Changing a nanobody against a Nitrosocosmicus universal stress protein

The starting design is a 118-residue nanobody lying against a helical face of its target, a universal stress protein family member from Nitrosocosmicus (possibly a single domain of it). All structures and outcomes here are computed, and none has been confirmed by experiment.

Target: MDLRVILVPYDSSYFSENALEYAVYLAKVIFLGDPKKRIIKVIMLHVIQEIPLTKTLLGKMKINRKNKNLSLNEHADSIYQETKTLMQKDMDEKKKTYKSIDGIKIESRILYGDPANQIIDYSNSYRVDLIVMGSNGLQGLAKFKGLGSVSRKVSEAVSRPMTIIR

Starting design: QVQLVESGGGLVQAGGSLRLSCAASGSTFSNYIVGWYRQAPGKERELVAAINNKGSTIYYADSVKGRFTISRDNAKNTVYLQMNSLKPEDTAVYYCAAVNLFSSNSYWGQGTQVTVSS

Co-folded model of the target and the binder:
């Protein structure tokens, strides 16, 4: 088996953590049997979904806190930067859980945009060999059976092999 | 230290069945992922099946899906490979190996020969 790059869409939910654990499990058993001992890369990919900002939306959000001098775009940028910082910190901590594992190199990436489109585009551009994805994400309705919207869209459109983890 | 011993190999006619066992001694086997691998003469070793420490996550190579079943009994520190509908192409030395999800330690058994005659 020539598995070199595994993509794990990640949002800190237990679904995405289970997907990461599966990816690491699979990478380890494949590496163990590889006589060439080739390293397998596991990429944790988070997509920060952009929200179109309008005066109506910002007015409802009441984003006039301590930084009244900020423009509408600067308020949005501050929210996205804070989200990126928190997510990067979480992914860095999760990577430490697997740091001393032979045969696996875990990397993290943060992109902006539509989650499904970014996952699909990244998998093609980076020549991903397998996508391992949780069935659902962080949303409060994760109790429902079946696939969440992002995993459904990716599974319907991606040309790469894919495994869905419940 | 973990020591692994495979058993259950042998000679069987095509279409027959064998059950391989991988028994562990030395430390708690329930903390380990276990994989079955095989190597035929002149070929590279290949992963056949794997099972996580809890038994909840299982992998099969495409060449054995639907014919082989991996299972584990943590009370007996044993992992099994039930091999049904055996083909001559399944002839190989079968090895079990154990690895922890969060460490570098890995352990190999000595292997058991499986021979499938036509």
């Amino acid at each position: 088996m020539d598995l070199r790059v595994i993509l794990v869409p990640y949002d800190s939910s237990y679904f995405s953590e289970n997907a990461l654990e599966y990816a690491v499990y699979l990478a380890k058993v494949i590496f163990l049997g590889d006589p060439k001992k080739r390293i397998i890369k596991v990429i944790m990919l988070h997509v920060i979904q952009e929200i179109p900002l309008t005066k109506t939306l910002l007015g409802k959000m009441k984003i006039n806190r301590k930084n009244k001098n900020l423009s509408l775009n600067e308020h949005a940028d501050s929210i996205y930067q804070e989200t990126k910082t928190l997510m990067q910190k979480d992914m860095d901590e999760k990577k430490k859980t697997y740091k001393s594992i032979d045969g696996i190199k875990i990397e993290s990436r943060i992109l902006y945009g539509d989650p499904a489109n970014q996952i699909i585009d990244y998998s093609n551009s980076y020549r991903v060999d397998l996508i391992v994805m949780g069935s659902n994400g962080l949303q409060g309705l994760a109790k429902f059976k079946g696939l969440g919207s992002v995993s459904r869209k990716v599974s319907e459109a991606v040309s790469r092999p894919m495994t869905i983890i419940r | 230290q973990v020591q692994l011993v495979e058993s259950g190999g042998g000679l069987v006619q095509a279409g027959g069945s064998l059950r391989l066992s991988c028994a562990a001694s030395g430390s708690t086997f329930s903390n380990y992922i276990v994989g079955w691998y095989r190597q035929a003469p002149g070929k590279e070793r290949e992963l056949v099946a794997a099972i996580n420490n809890k038994g909840s996550t299982i992998y099969y190579a495409d060449s054995v899906k639907g014919r082989f079943t991996i299972s584990r009994d943590n009370a007996k520190n044993t992992v099994y490979l039930q091999m049904n509908s055996l083909k001559p192409e399944d002839t190989a030395v079968y090895y079990c190996a154990a690895v922890n999800l969060f460490s570098s330690n890995s352990y190999w058994g000595q292997g058991t020969q499986v021979t499938v005659s036509s």

Numbering runs sequentially along each chain, without an antibody scheme. Target residues are marked as such, and all others belong to the binder. CDR1 and CDR2 gather around target Tyr25, CDR3 reaches target Lys28, Leu32 and Tyr98, and the framework covers target Val29 and Leu32. Each round modifies the best design so far and is compared with it.

Round 1. Problem: What does V99I/F102R/S106T do to predicted affinity? Solution: It raises it, and all three changes are kept. In CDR3, Ile99 packs against target Lys28 and Leu32, which the shorter valine only grazed. Arg102 keeps phenylalanine's contact with target Tyr98 but loses target Thr97, while Thr106 rests on target Leu32 as serine did. Fuller hydrophobic packing may help, though no change is tested alone.

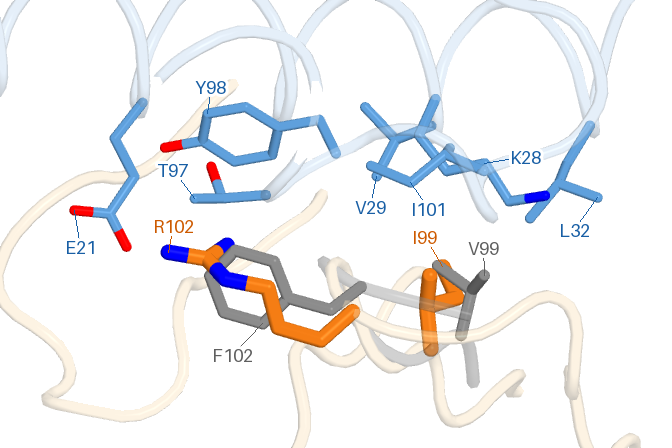
F102R and V99I near target Lys28, Leu32 and Tyr98, with old side chains gray, new ones orange and target residues blue. Only one of the repeated predictions is pictured each time, with dashes for its possible hydrogen bonds; some don't hold up in repeat predictions, and the text doesn't count them.

Round 2. Problem: Would the A50W/Y59N/S104Q variant lose grip on the target? Solution: Yes, its predicted grip loosens sharply, and no reliable pose emerges. In CDR2, Ala50 sat against target Tyr25 and Val29, and Tyr59 against target Leu26. In CDR3, Ser104 shared a backbone hydrogen bond with target Ser100. Tryptophan may crowd alanine's space, and asparagine offers less hydrophobic surface than tyrosine.

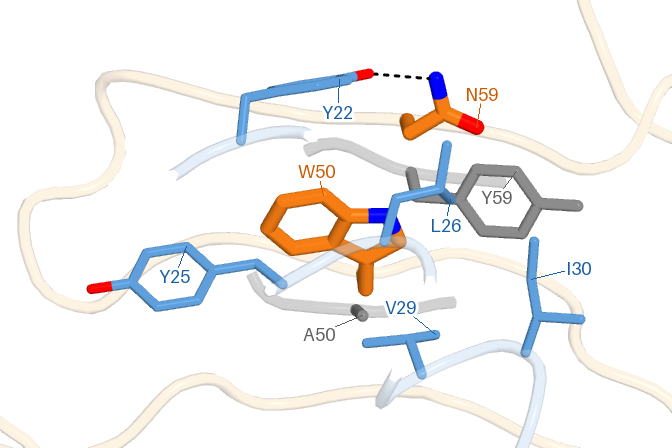
A50W and Y59N beside target Tyr25, Leu26 and Val29.

Round 3. Problem: Does the binder bind better with I33L/I99W? Solution: No, it is predicted to bind far worse, without a dependable pose. Ile33 in CDR1 lay on target Tyr25, and Ile99 on target Lys28 and Leu32. Both sites stay hydrophobic, so shape or bulk is the likelier problem.

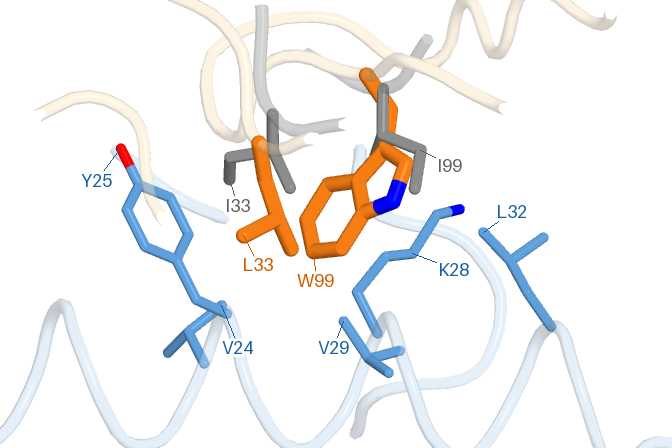
I99W and I33L near target Tyr25, Lys28 and Leu32.

Round 4. Problem: Is T57H/R102F an upgrade? Solution: No, it is a predicted downgrade, and the binder docks differently. Position 57 in CDR2 leaves target Tyr22 and Tyr25 for target Pro52 and Leu53. Position 102 leaves target Tyr98 for a patch including target Tyr80 and Tyr112. The starting design held Phe102 at the original site, so these contacts do not explain the move.

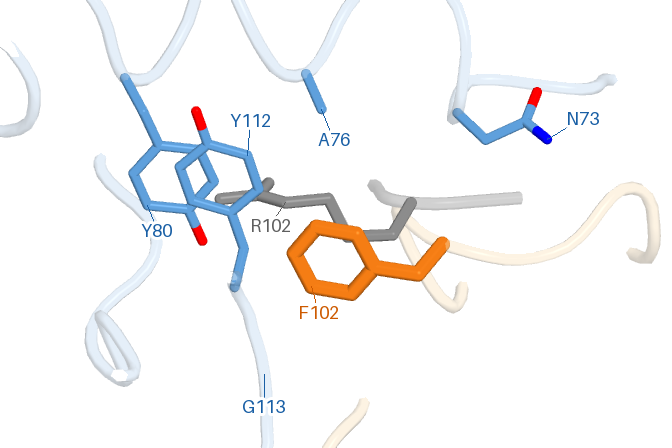
R102F near target Tyr80 and Tyr112, with the earlier binder overlaid on the variant's pose.

Round 5. Problem: What does T57H/S103K do to predicted affinity? Solution: It raises it, and both changes carry forward. His57 keeps threonine's contact with target Tyr22 and backbone hydrogen bond to target Tyr25, and its ring reaches target Ile165 on a strand. Lys103 in CDR3, like serine, only brushes the target. Arg102 gains a salt bridge to target Glu21. The added contacts plausibly help, and T57H now looks less likely to be the sole culprit in round 4.

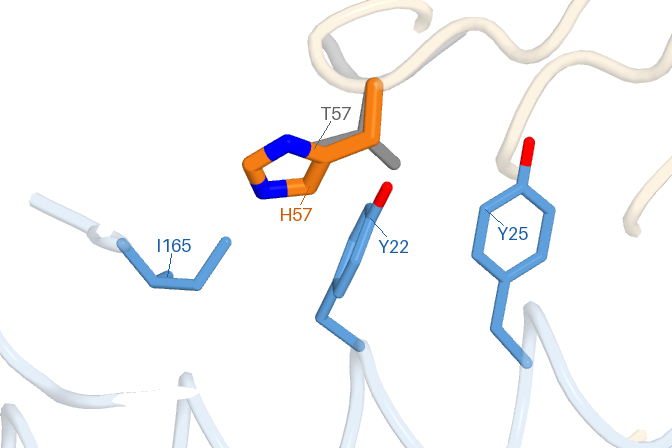
T57H beside target Tyr22, Tyr25 and Ile165.

Round 6. Problem: Would the L101Y/R102N/K103R variant lose grip? Solution: Yes, its predicted grip loosens greatly. Leu101 in CDR3 nestled among target Val24, Tyr25, Lys28, Tyr98 and Ile101, whereas tyrosine rests only on target Glu21 and Tyr25. The short, neutral Asn102 loses the salt bridge. Arg103 adds a backbone hydrogen bond to target Lys28, apparently too little compensation.

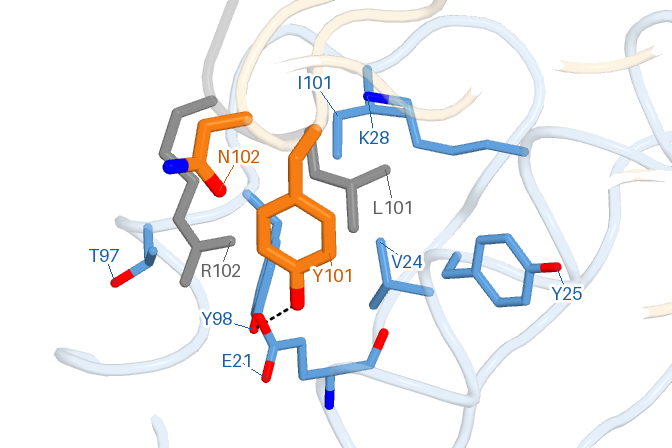
L101Y and R102N among target Glu21, Val24, Tyr25 and Tyr98.

Round 7. Problem: Does the binder bind better with H57D/I58W? Solution: No, predicted binding is far worse, and the model cannot place the binder with confidence. Aspartate puts a charge where histidine lay against target Tyr22 and Ile165, which may be costly. Tryptophan adds bulk where Ile58, also in CDR2, only skimmed target Tyr25.

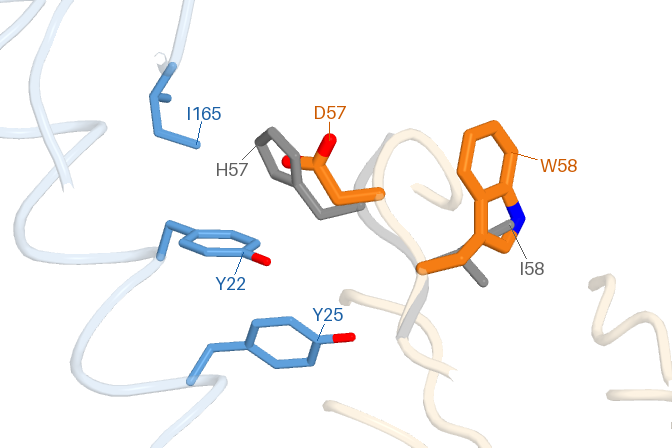
H57D and I58W laid onto the earlier pose, near target Tyr22, Tyr25 and Ile165.

Round 8. Problem: Is N52L/I58E/R102T an upgrade? Solution: No, it is a predicted downgrade. Leu52 in CDR2 extends asparagine's contact with target Tyr25 to target Tyr22, Leu26 and Val29, while Glu58 remains peripheral. However, Thr102 loses arginine's hold on target Glu21 and Tyr98, and Ala50 and His57 lose their backbone hydrogen bonds to target Tyr25. These losses seem to outweigh the extra packing.

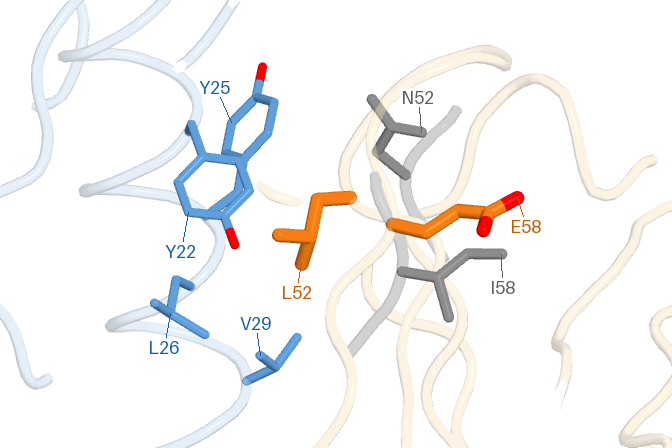
N52L and I58E near target Tyr22, Tyr25, Leu26 and Val29.

Round 9. Problem: What does K54D/H57I/K103S do to predicted affinity? Solution: It reduces it steeply. Ile57 lies on target Tyr22 and Tyr25 but lacks histidine's backbone hydrogen bond and contact with target Ile165, a possible cause. Position 54 in CDR2 makes no lasting contact with either charge, and Ser103 gains a backbone hydrogen bond to target Lys28.

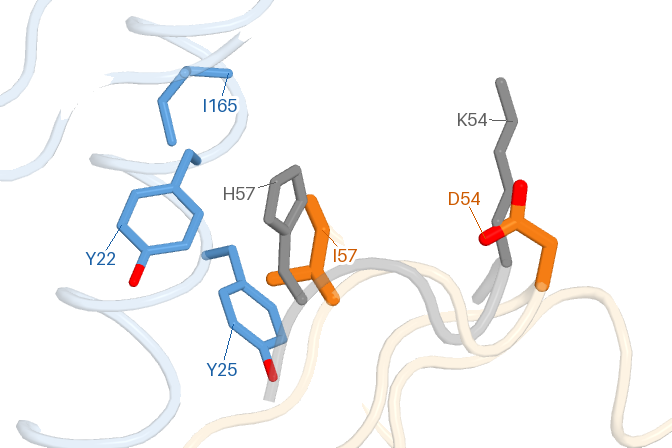
H57I and K54D, with target Tyr22, Tyr25 and Ile165.

Round 10. Problem: Would the I51H/N52V/Y59M variant lose grip? Solution: Yes, its predicted grip loosens greatly. His51 in CDR2 loses isoleucine's faint contact with target Tyr25, while Val52 packs there as asparagine did. Met59 keeps target Leu26 but trades target Ile30 for Val29. Ala50 and His57 again lose their backbone hydrogen bonds, suggesting that CDR2 sits less well.

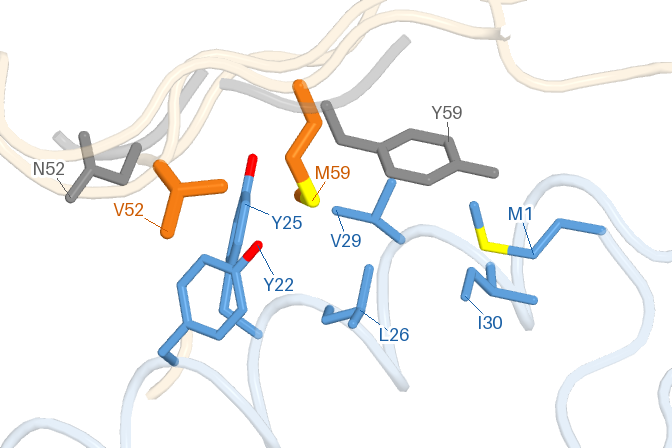
Y59M and N52V near target Tyr25, Leu26, Val29 and Ile30.

Round 11. Problem: Does the binder bind better with Y59W/R102P/T106K? Solution: No, it is expected to bind far worse, and its pose is uncertain. Tryptophan enlarges the ring that lay on target Leu26 and Ile30. Proline cannot form arginine's salt bridge and constrains the loop, and Lys106 brings positive charge near target Lys28. Any of these could contribute.

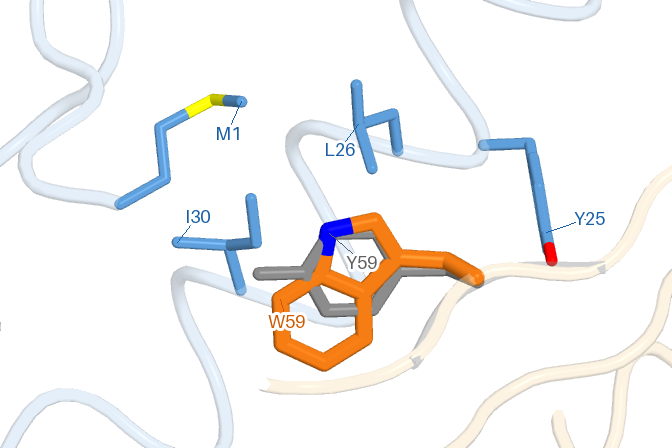
Y59W laid onto the earlier pose, beside target Leu26 and Ile30.

Round 12. Problem: Is R102Y an upgrade? Solution: No, the prediction is more of a sidegrade, so arginine stays. Tyrosine replaces the salt bridge to target Glu21 with a hydrogen bond and packs on target Thr97 and Tyr98. Asn100 and Lys103 gain backbone hydrogen bonds to target Lys28, while Leu101 loses some packing. A long side chain with a polar tip seems sufficient here, even without a charge.

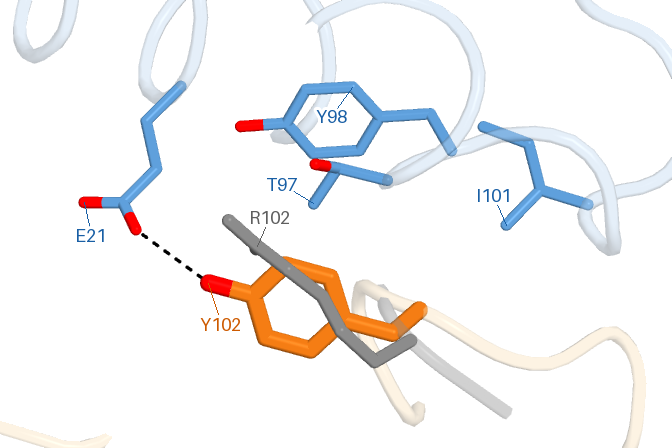
R102Y beside target Glu21, Thr97 and Tyr98.

Round 13. Problem: What does R102L/T106S do to predicted affinity? Solution: It reduces it sharply, and the binder takes a different pose. Leu102 lands on target Tyr112, and Ser106 loses threonine's light touch on target Lys28 and Leu32. Leucine cannot pair with target Glu21 as arginine and tyrosine do, which may weaken the original pose.

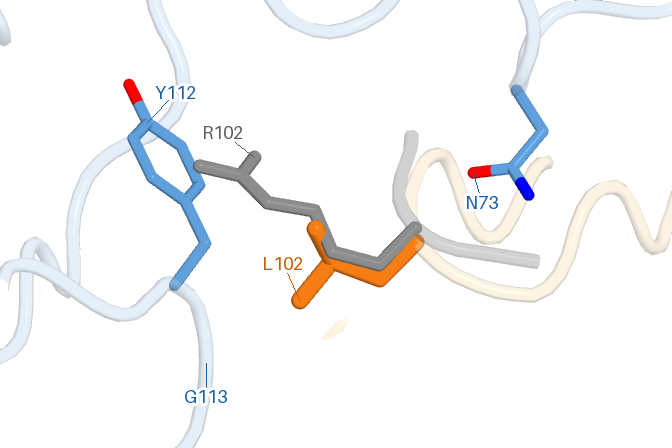
R102L near target Tyr112 and Gly113, with the earlier binder overlaid on the variant's pose.

Round 14. Problem: Would the A50M/L101I/T106E variant lose grip? Solution: Yes, its predicted grip loosens drastically, leaving no trustworthy pose. Methionine may overfill alanine's place against target Tyr25 and Val29. Isoleucine branches nearer the backbone than leucine and may fit poorly between target Val24 and Tyr98. Glu106 adds a charge near the hydrophobic target Leu32.

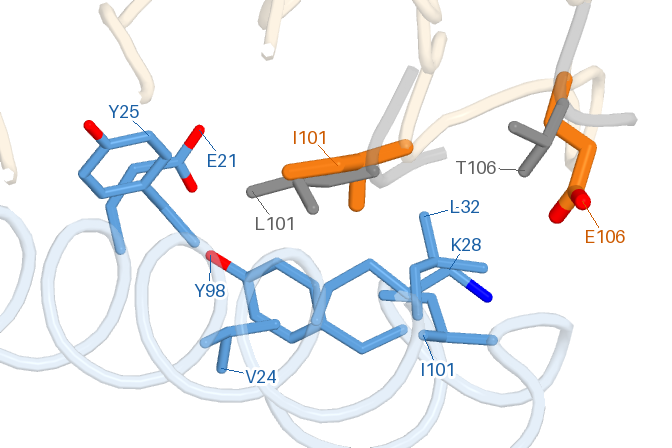
L101I and T106E laid onto the earlier pose, near target Val24, Leu32 and Tyr98.

Round 15. Problem: Does the binder bind better with S56I? Solution: Yes, it is predicted to bind better, and the change is kept. Neither serine nor isoleucine at this CDR2 position touches the target consistently, so the contacts do not explain the gain.

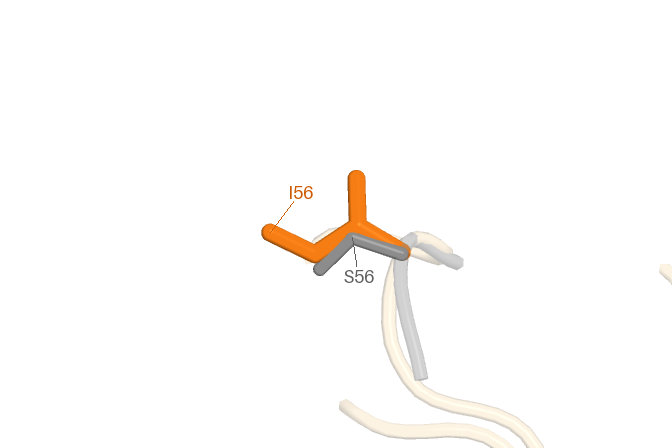
S56I, with no target residue close enough to draw.

Round 16. Problem: Is I51L/K103S/T106S an upgrade? Solution: Yes, it is a predicted upgrade, and all three changes carry forward. Leu51 and Ser106, like their predecessors, only graze the target. Position 103 switches its backbone hydrogen bond from target Ser100 to target Lys28. Asn100 also bonds to that lysine, and Lys54 gains a salt bridge to target Glu21. These polar links may explain the gain, though K103S and T106S each appeared earlier in losing combinations.

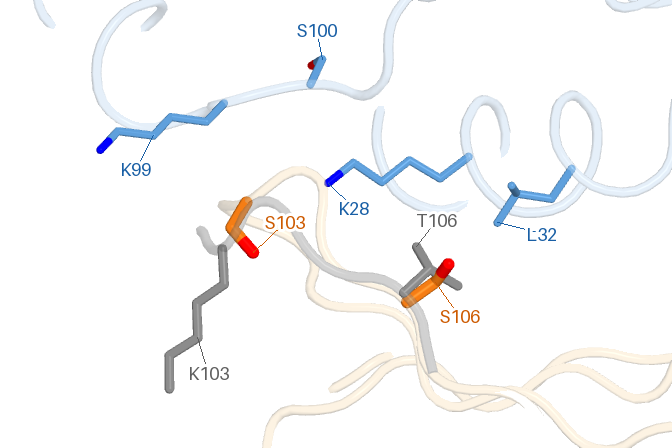
K103S and T106S near target Lys28, Leu32 and Ser100.

Round 17. Problem: What does Y59W/I99P/L101K do to predicted affinity? Solution: It reduces it greatly, and the pose shifts. Trp59 leaves target Leu26 for target Met1 and Ile30, and Pro99 adds contacts with target Tyr25 and Val29. Lys101 forms a salt bridge to target Glu21 but gives up leucine's packing on target Val24 and Tyr98. Ala50 loses its contacts. The new interactions appear to be a poor trade for the original hydrophobic fit.

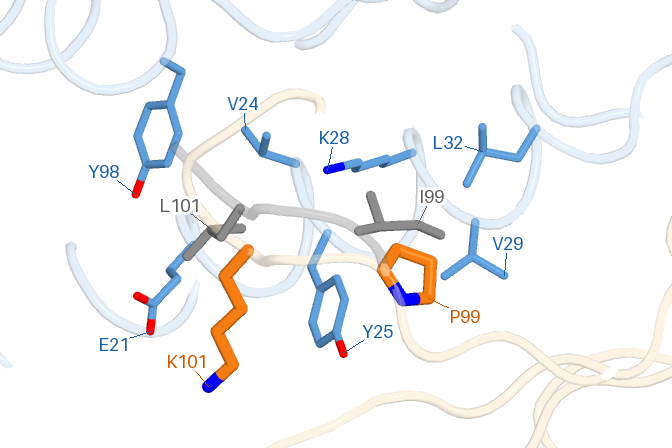
L101K and I99P among target Glu21, Val24, Tyr25 and Val29.

Round 18. Problem: Would the A50W variant lose grip? Solution: Yes, its predicted grip loosens sharply, and no convincing pose is found. Alanine packed on target Tyr25 and Val29, with its backbone hydrogen-bonded to the tyrosine. This change alone causes the loss, probably through crowding, which would also fit rounds 2 and 14.

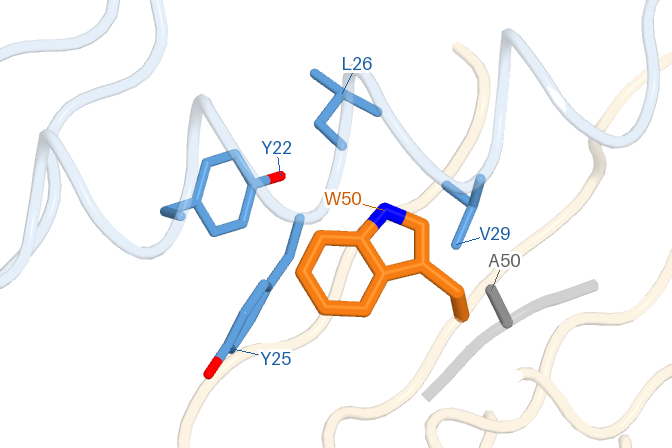
A50W beside target Tyr25 and Val29.

The best design overall comes from round 16. It differs from the start by I51L/S56I/T57H/V99I/F102R and is predicted to bind far better, with a confidently modelled interface.

Final design: QVQLVESGGGLVQAGGSLRLSCAASGSTFSNYIVGWYRQAPGKERELVAALNNKGIHIYYADSVKGRFTISRDNAKNTVYLQMNSLKPEDTAVYYCAAINLRSSNSYWGQGTQVTVSS

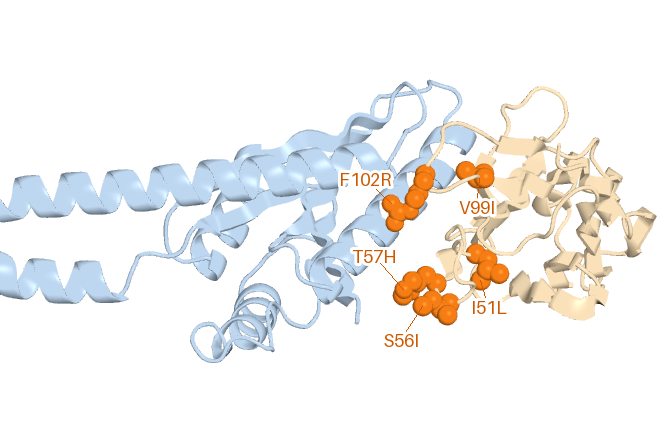
The whole final complex, with the target pale blue, the binder pale orange and side chains that differ from the start as orange spheres.

The predictions favor a binder that fits closely along the target helix from Glu21 to Leu32. Around target Tyr25, they favor a small Ala50, backbone hydrogen bonds from positions 50 and 57, and a histidine at 57 that reaches target Tyr22 and Ile165. Ile33 and Tyr59 supply neighboring packing, and framework Tyr37, Leu47 and Trp108 cover the stretch from target Val29 to Gly33.

In CDR3, they favor medium hydrophobic side chains, with Ile99 against target Lys28 and Leu32, and Leu101 among target Val24, Tyr25 and Tyr98. Position 102 does best with arginine or tyrosine spanning target Glu21 and Tyr98, while the loop's backbone bonds to target Lys28. Ile56 is also favored, for reasons the contacts do not reveal.

The clearest thing to avoid is bulk at position 50. Replacing Tyr59, Leu101 or His57, putting tryptophan or proline at 99, and shortening 102 to asparagine, threonine, proline or leucine also accompany predicted losses, though only in combination with other changes.